Interviewer: The target is glyoxalase: MDIKLELVAVPVTDVDRAKAFYERVGFHADHDVTVSEEIRFVQLTPPGSACSIALGKGLTRMAPGSLDNMQVVVEDIEEAHADLRARGIEVTEIMDMPWGSFVYFSDPDGNGWAVQQTKPRTAR

The starting nanobody, numbered sequentially along the chain, is: QVQLVESGGGLVQAEGSLRLSCLVSGDISGVYSMGWYRQAPGKQREFVARIYPDGLAVYADSVRGRFTISKDNSKKTLYLQMGSLQPEDTAVYYCRLNSLFGYWGQGTQVTVSS

Structure prediction before any mutation:
């Protein structure tokens, strides 16, 4: 049985603000549908990813900003770090761990993200 | 084991200030950020502020410009300096360490009277 993670809800207070933030990070808004006054669904996909995130009204009962450490991988953390900064995203400096190199950022509601390069970025 | 002990809460008049402290004990290897959350009566717990190891601080819009998060690594203590307090800041404030397993403190009550 092949199972793929397809969609993860990200709890936010202001759907338009969150959509704009994730678009600025570089995610593509695949869908933005208002079903009713109580229900709105926005799907955004990171570049090159099969998994997407969902923002919206009536989508989840998780508290806004309650996700921490949503993780994505990149080929080159130095290029990713520079690109995110150029887009105006407040990101940490690059942090090297034995299992990879990381930068972190948060969305406007405090949902946390990690960007990881799994291969060593520098010779020691 | 990791333990978090908040202190510094209390009753304060509107426009007043408080400083919350969170004393951290135990092994914090793998912690990638520390932060404060709050929960008002009848509301969901909400993010207040987060600080990363390199000093980058992130704030909820409702507190930006009024609150300052900081840490003292030598004392293993996380701080939240709260200024220009308003009645809507009334809540139980929780310290949190973010790692593979999140750790929460027991909370400290902050009450802002008008």
């Amino acid at each position: 049985m092949d199972i793929k993670l397809e969609l993860v809800a990200v709890p936010v207070t202001d759907v338009d603000r969150a959509k704009a933030f994730y678009e600025r990070v570089g995610f593509h808004a695949d869908h933005d549908v208002t079903v009713s006054e109580e229900i709105r669904f926005v799907q955004l996909t990171p570049p090159g990813s099969a998994c997407s995130i969902a923002l919206g009204k009536g989508l989840t009962r998780m508290a806004p900003g309650s996700l921490d450490n949503m993780q994505v991988v990149v080929e080159d953390i130095e290029e990713a770090h520079a690109d995110l900064r150029a887009r105006g995203i407040e990101v940490t400096e690059i942090m090297d761990m034995p299992w990879g190199s990381f930068v972190y950022f948060s969305d406007p509601d405090g949902n946390g993200w990690a960007v990881q390069q799994t291969k060593p970025r520098t010779a020691r | 084991q990791v333990q978090l002990v908040e202190s510094g809460g209390g009753l304060v008049q509107a426009e007043g200030s408080l400083r919350l402290s969170c004393l951290v004990s135990g092994d914090i290897s793998g912690v990638y950020s520390m932060g404060w959350y709050r929960q008002a009566p009848g509301k969901q717990r909400e993010f207040v502020a987060r600080i990363y190891p390199d000093g980058l601080a992130v704030y909820a819009d409702s507190v930006r410009g009024r609150f300052t998060i900081s840490k003292d690594n030598s004392k293993k203590t996380l701080y939240l300096q709260m200024g220009s307090l308003q009645p809507e800041d009334t809540a139980v404030y929780y310290c949190r360490l973010n790692s593979l397993f999140g750790y929460w403190g027991q909370g400290t009550q902050v009450t802002v009277s008008s």

Designer: All structures and binding outcomes here are computed predictions, not measurements.

Interviewer: What happens with Y52N+R96L?

Designer: The modelled interface deteriorates. In the starting binder, Y52 in CDR2 rests against the target's T92 and Y104 and hydrogen-bonds to S106, while R96 in CDR3 forms a salt bridge with the target's D68. Asparagine lacks the ring and leucine lacks the charge, so either could be responsible. The variant has no reliable placement, leaving its new contacts unknown.

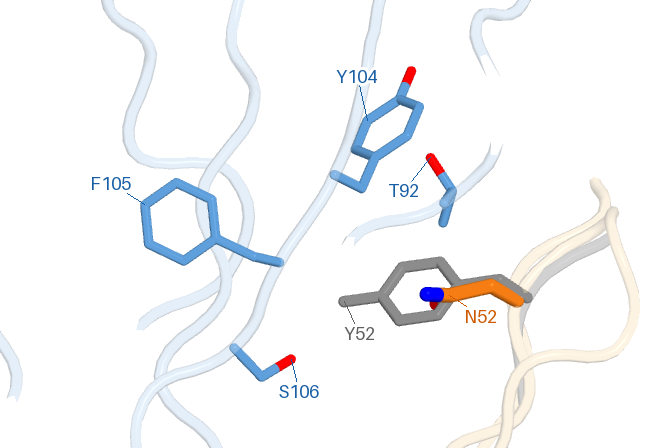
Y52N, laid onto the earlier pose near target T92, Y104 and S106, with the old side chain gray, the new one orange and target residues blue. In every panel, a dashed line is a polar contact in that particular model; the discussion ignores those that don't recur across predictions.

Interviewer: And Y32D?

Designer: It makes the modelled interface deteriorate. Y32, in CDR1, lies against the target's N69 and Y104, and with aspartate the pose becomes uncertain. Losing the ring may matter, as may bringing a negative charge toward the target's D68.

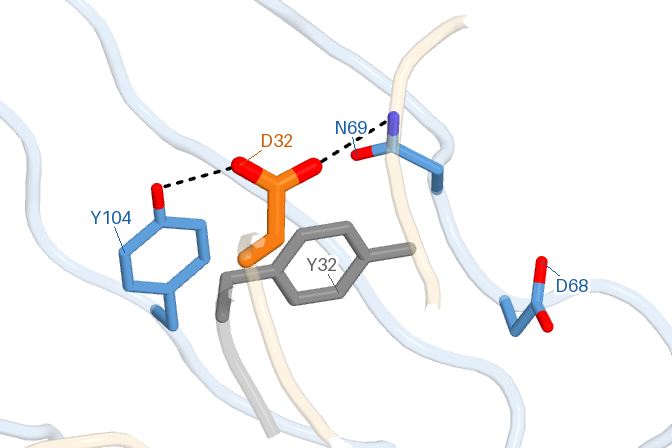
Y32D with target D68, N69 and Y104.

Interviewer: How about Y32E+Y52W?

Designer: The modelled interface deteriorates, with no dependable pose. Glutamate is longer than aspartate but just as negative. Tryptophan keeps an aromatic ring at binder position 52, though it is bulkier and lacks tyrosine's hydroxyl. Their effects cannot be separated.

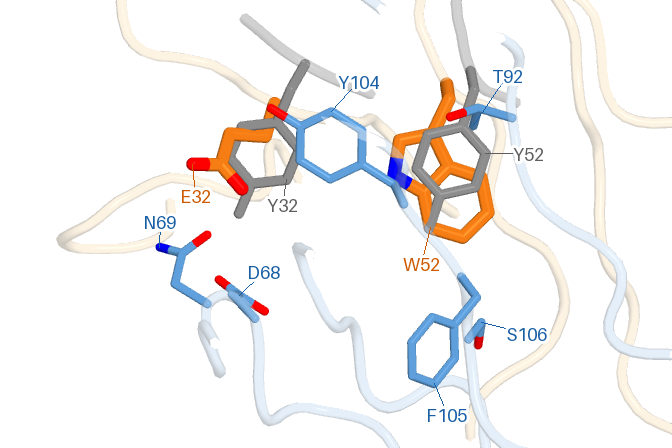
Y52W and Y32E with target N69, T92, Y104 and S106.

Interviewer: What does Y32E+D54E do?

Designer: Again the modelled interface deteriorates. D54, in CDR2, touches the target's T92 and hydrogen-bonds to the backbone of E93. An extra carbon could upset that geometry, but the placement is unresolved, and Y32E may be enough to explain the result.

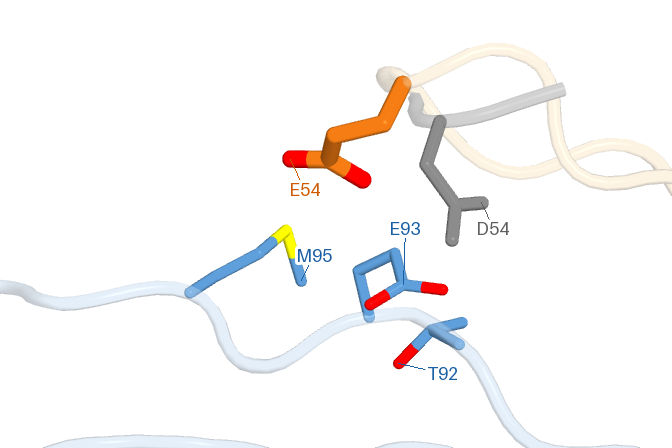
D54E with target T92, E93 and M95.

Interviewer: And V58L?

Designer: The modelled interface deteriorates here too. The binder's V58, in CDR2, sits against S106 on a target strand. Leucine is also hydrophobic but reaches farther, so crowding is plausible, although there is no trustworthy pose to confirm it.

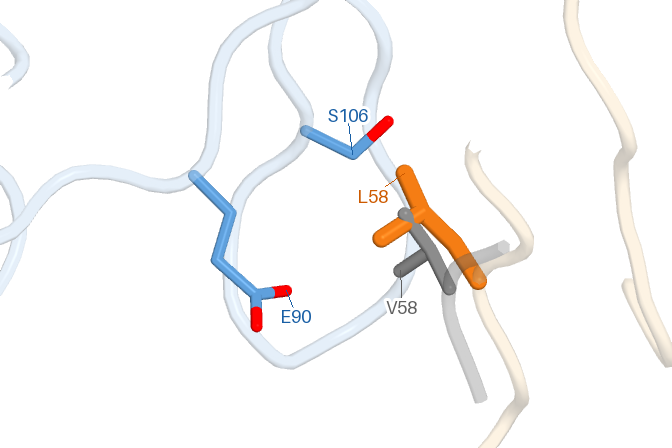
V58L with target E90 and S106.

Interviewer: What about Y32N+L56M?

Designer: The modelled interface improves, and this variant becomes the current lead. The binder's N32 keeps the contact with target Y104 but loses N69. In CDR2, M56 covers the same target loop residues as leucine did: E90, V91 and T92. Flexible methionine may fit them more comfortably, but the contacts do not explain the gain, and neither change can be credited alone.

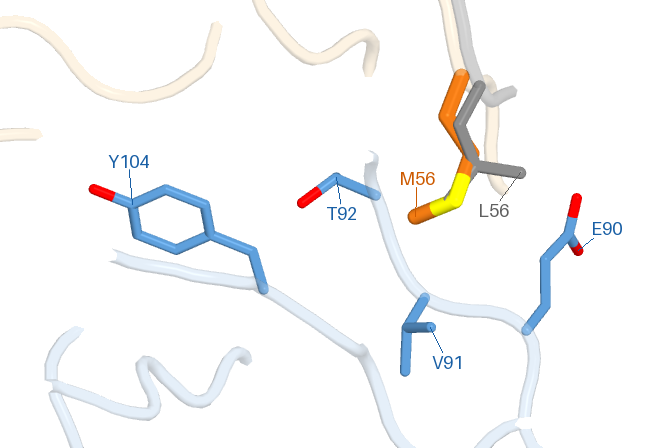
L56M with target E90, V91 and T92.

Interviewer: How does R50Y fare on that background?

Designer: The modelled interface deteriorates sharply. R50, in CDR2, hydrogen-bonds to the target's S106 and the backbone of G110. Arginine offers several hydrogen-bond donors on a long, flexible arm, which a rigid tyrosine probably cannot reproduce. The binder no longer settles into a clear position.

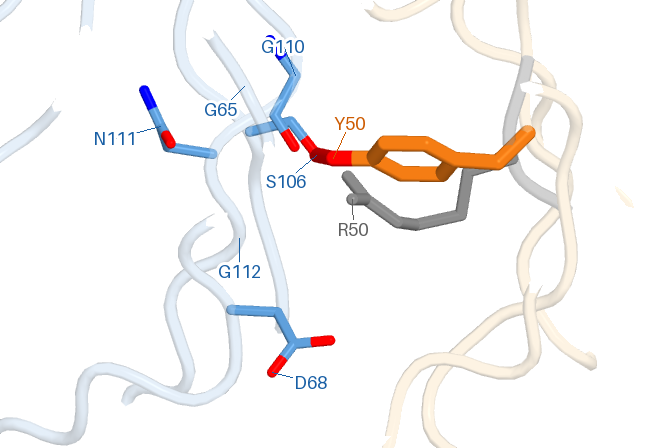
R50Y with target D68, S106 and G110.

Interviewer: And Y52N+P53S?

Designer: There is a large deterioration in the modelled interface, and the pose is uncertain. The binder gives up the ring that meets target T92 and Y104, along with the CDR2 proline that touches M95. Two small polar residues probably cover this patch poorly.

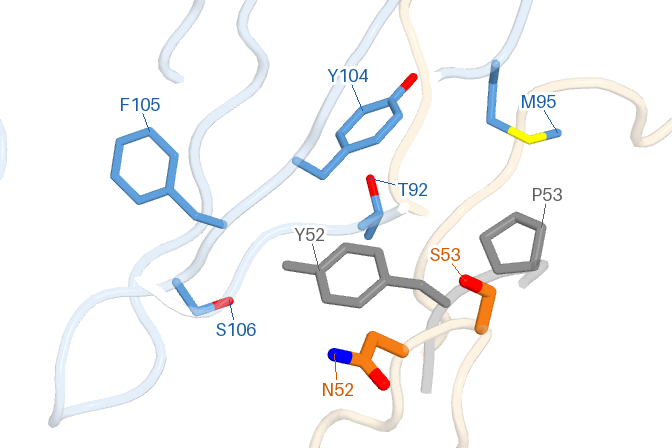
Y52N and P53S with target T92, M95, Y104 and S106.

Interviewer: What comes of N32D+R50N?

Designer: The modelled interface deteriorates badly, leaving no credible placement. Aspartate puts a charge where the binder's N32 meets target Y104, and asparagine at 50 is probably too short to bridge S106 and G110. Both positions have already fared poorly with a single change.

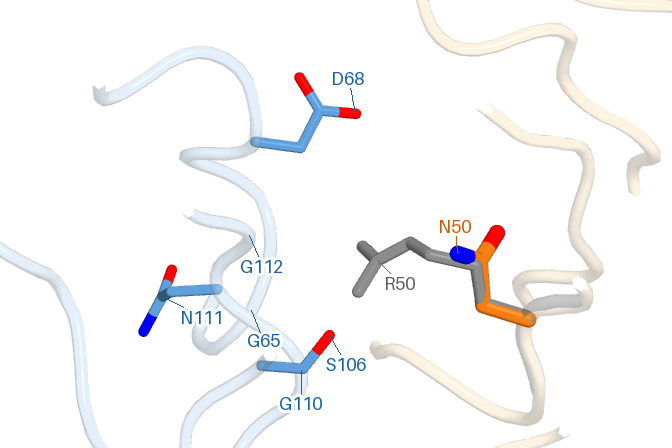
R50N, laid onto the earlier pose near target D68, S106 and G110.

Interviewer: And D54N?

Designer: The modelled interface deteriorates steeply. In the current lead, D54 touches target T92 and M95 and bonds to the E93 backbone. Asparagine is nearly the same size but replaces an accepting oxygen with a donor group and removes the charge. The short carboxylate itself may be what matters, though the variant's contacts cannot be established.

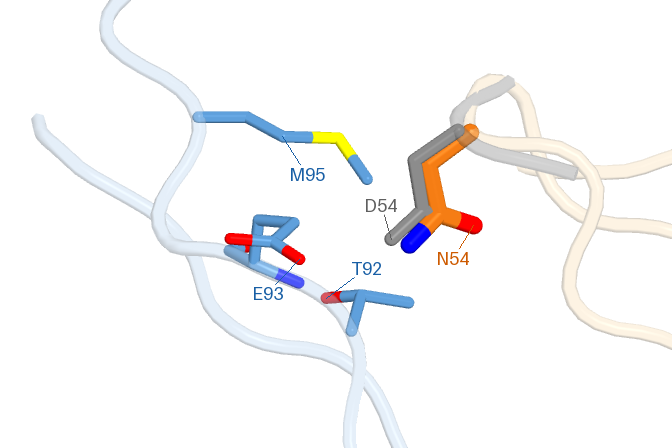
D54N with target T92, E93 and M95.

Interviewer: What about Y52W+V58A?

Designer: This pair makes the modelled interface deteriorate greatly, and the pose is unreliable. Both binder residues normally meet the target's S106. Tryptophan may disturb the hydrogen bond, while alanine offers less surface than valine. With the leucine result, this hints at a narrow size preference at 58, but V58A is not isolated.

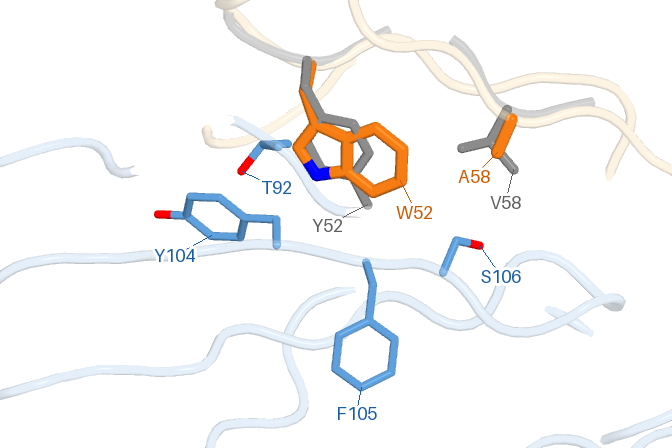
Y52W and V58A with target T92, Y104 and S106.

Interviewer: And R50H+R96F?

Designer: The modelled interface deteriorates severely, with no settled placement. Histidine lacks the reach arginine uses for target S106 and G110, and phenylalanine cannot form the salt bridge with D68. Removing two positive charges near an acidic residue is a plausible cause.

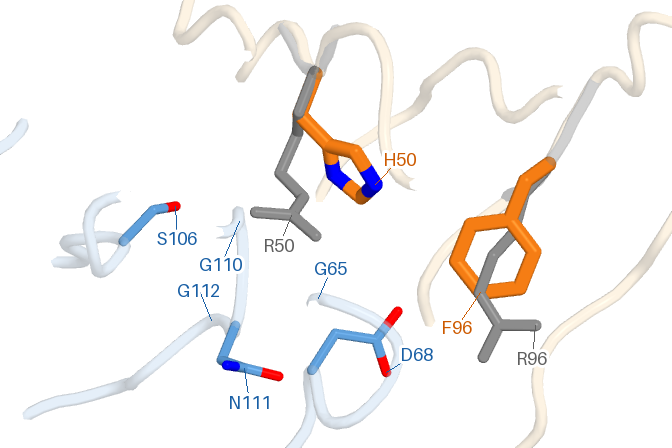
R50H and R96F, laid onto the earlier pose near target D68, S106 and G110.

Interviewer: What happens with N32Y+P53F?

Designer: The modelled interface improves greatly, and both changes enter the current lead. The restored Y32 meets target Y104, as asparagine did. Where proline touched only M95, F53 spreads over the target's T92, M95 and Y104, a patch suited to a broad hydrophobic ring. The binder's D54 now touches E93 instead of M95, bringing two negative charges close together. The wider coverage by F53 is the likelier explanation for the gain, though the changes come as a pair.

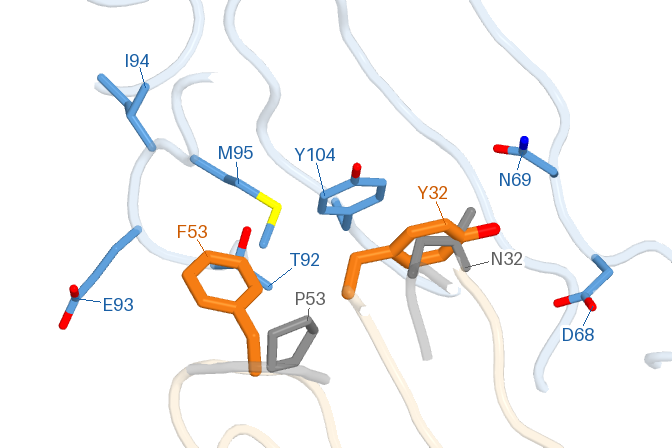
P53F and N32Y with target T92, M95 and Y104.

Interviewer: And G30Y?

Designer: The modelled interface improves, so Y30 joins the current lead. Glycine at this CDR1 position only grazes the target's M95 and M97. Tyrosine reaches M97 and the following loop residues, P98 and W99. Sulfur-containing, proline and aromatic side chains all make good partners for a ring, which probably explains the benefit.

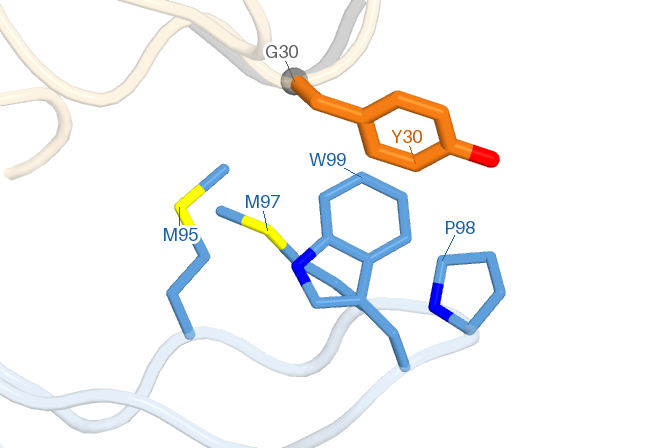
G30Y with target M97, P98 and W99.

Interviewer: How about M56I+R96N?

Designer: The modelled interface deteriorates heavily, and the pose becomes doubtful. Isoleucine branches close to the backbone and may fit target E90, V91 and T92 less well than methionine or leucine. Asparagine forfeits the salt bridge to D68. Every replacement of the binder's R96 so far accompanies a loss, but always alongside another change.

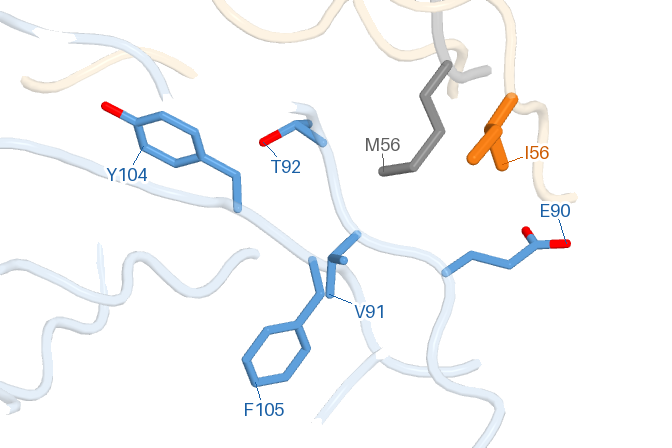
M56I with target E90, V91 and T92.

Interviewer: And F53V?

Designer: A large deterioration of the modelled interface follows. In the current lead, F53 touches the target's T92, E93, M95 and Y104, whereas valine reaches only M95, as proline did. The close approach of like charges between binder D54 and target E93 disappears, but that does not compensate. This single change suggests that the ring's coverage matters, beyond simply being hydrophobic.

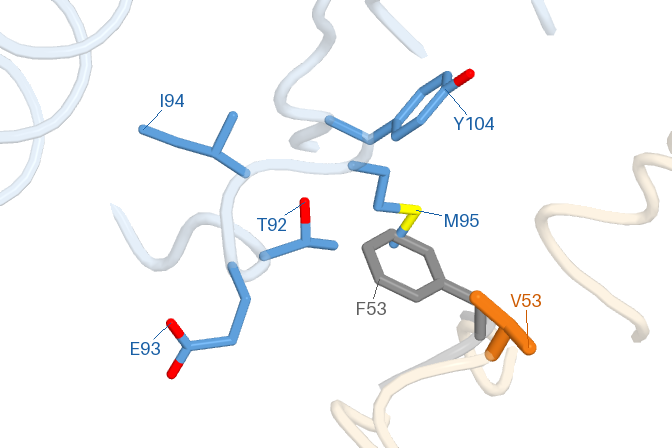
F53V with target T92, E93, M95 and Y104.

Interviewer: What does Y30I do?

Designer: The modelled interface deteriorates. Isoleucine keeps the contact with target M97 but loses P98 and W99. Like glycine, it apparently lacks the reach and flat face needed for that loop, so tyrosine stays.

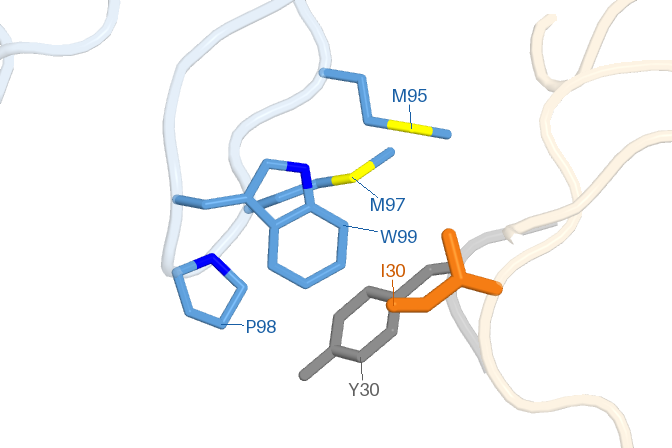
Y30I with target M97, P98 and W99.

Interviewer: Which design comes out best overall?

Designer: The one carrying G30Y+P53F+L56M, with Y32 restored. Its modelled interface is confidently placed and greatly improved over the start. Its sequence is: QVQLVESGGGLVQAEGSLRLSCLVSGDISYVYSMGWYRQAPGKQREFVARIYFDGMAVYADSVRGRFTISKDNSKKTLYLQMGSLQPEDTAVYYCRLNSLFGYWGQGTQVTVSS

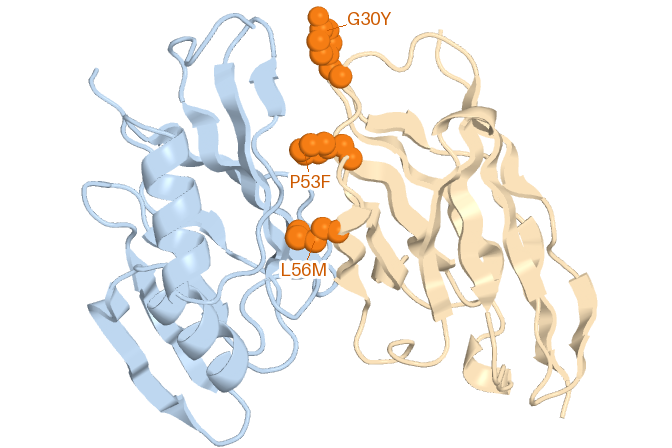
The final complex, with the target pale blue, the binder pale orange and side chains differing from the start as orange spheres.

Interviewer: What does this target want from a binder?

Designer: The predictions favor broad aromatic side chains over its hydrophobic patches: binder Y30 against target M97, P98 and W99, and F53 across T92, M95 and Y104. Beside them, Y52 combines ring contact with hydrogen bonds to target S106 and the F105 backbone. Y32 meets target Y104 and finally hydrogen-bonds to N69, though asparagine also appears tolerated there.

They also favor keeping the binder's polar anchors: R50 for target S106 and G110, D54 for the E93 backbone and, less directly tested, R96 for D68. Methionine suits binder position 56, and compact valine suits 58. The framework contacts, including binder D61's salt bridge with target R17, remain untested.

What they disfavor is an acidic residue at binder position 32, a smaller side chain at 30 or 53, and replacing the anchors. Even swaps as conservative as D54N and V58L weaken the predicted interface.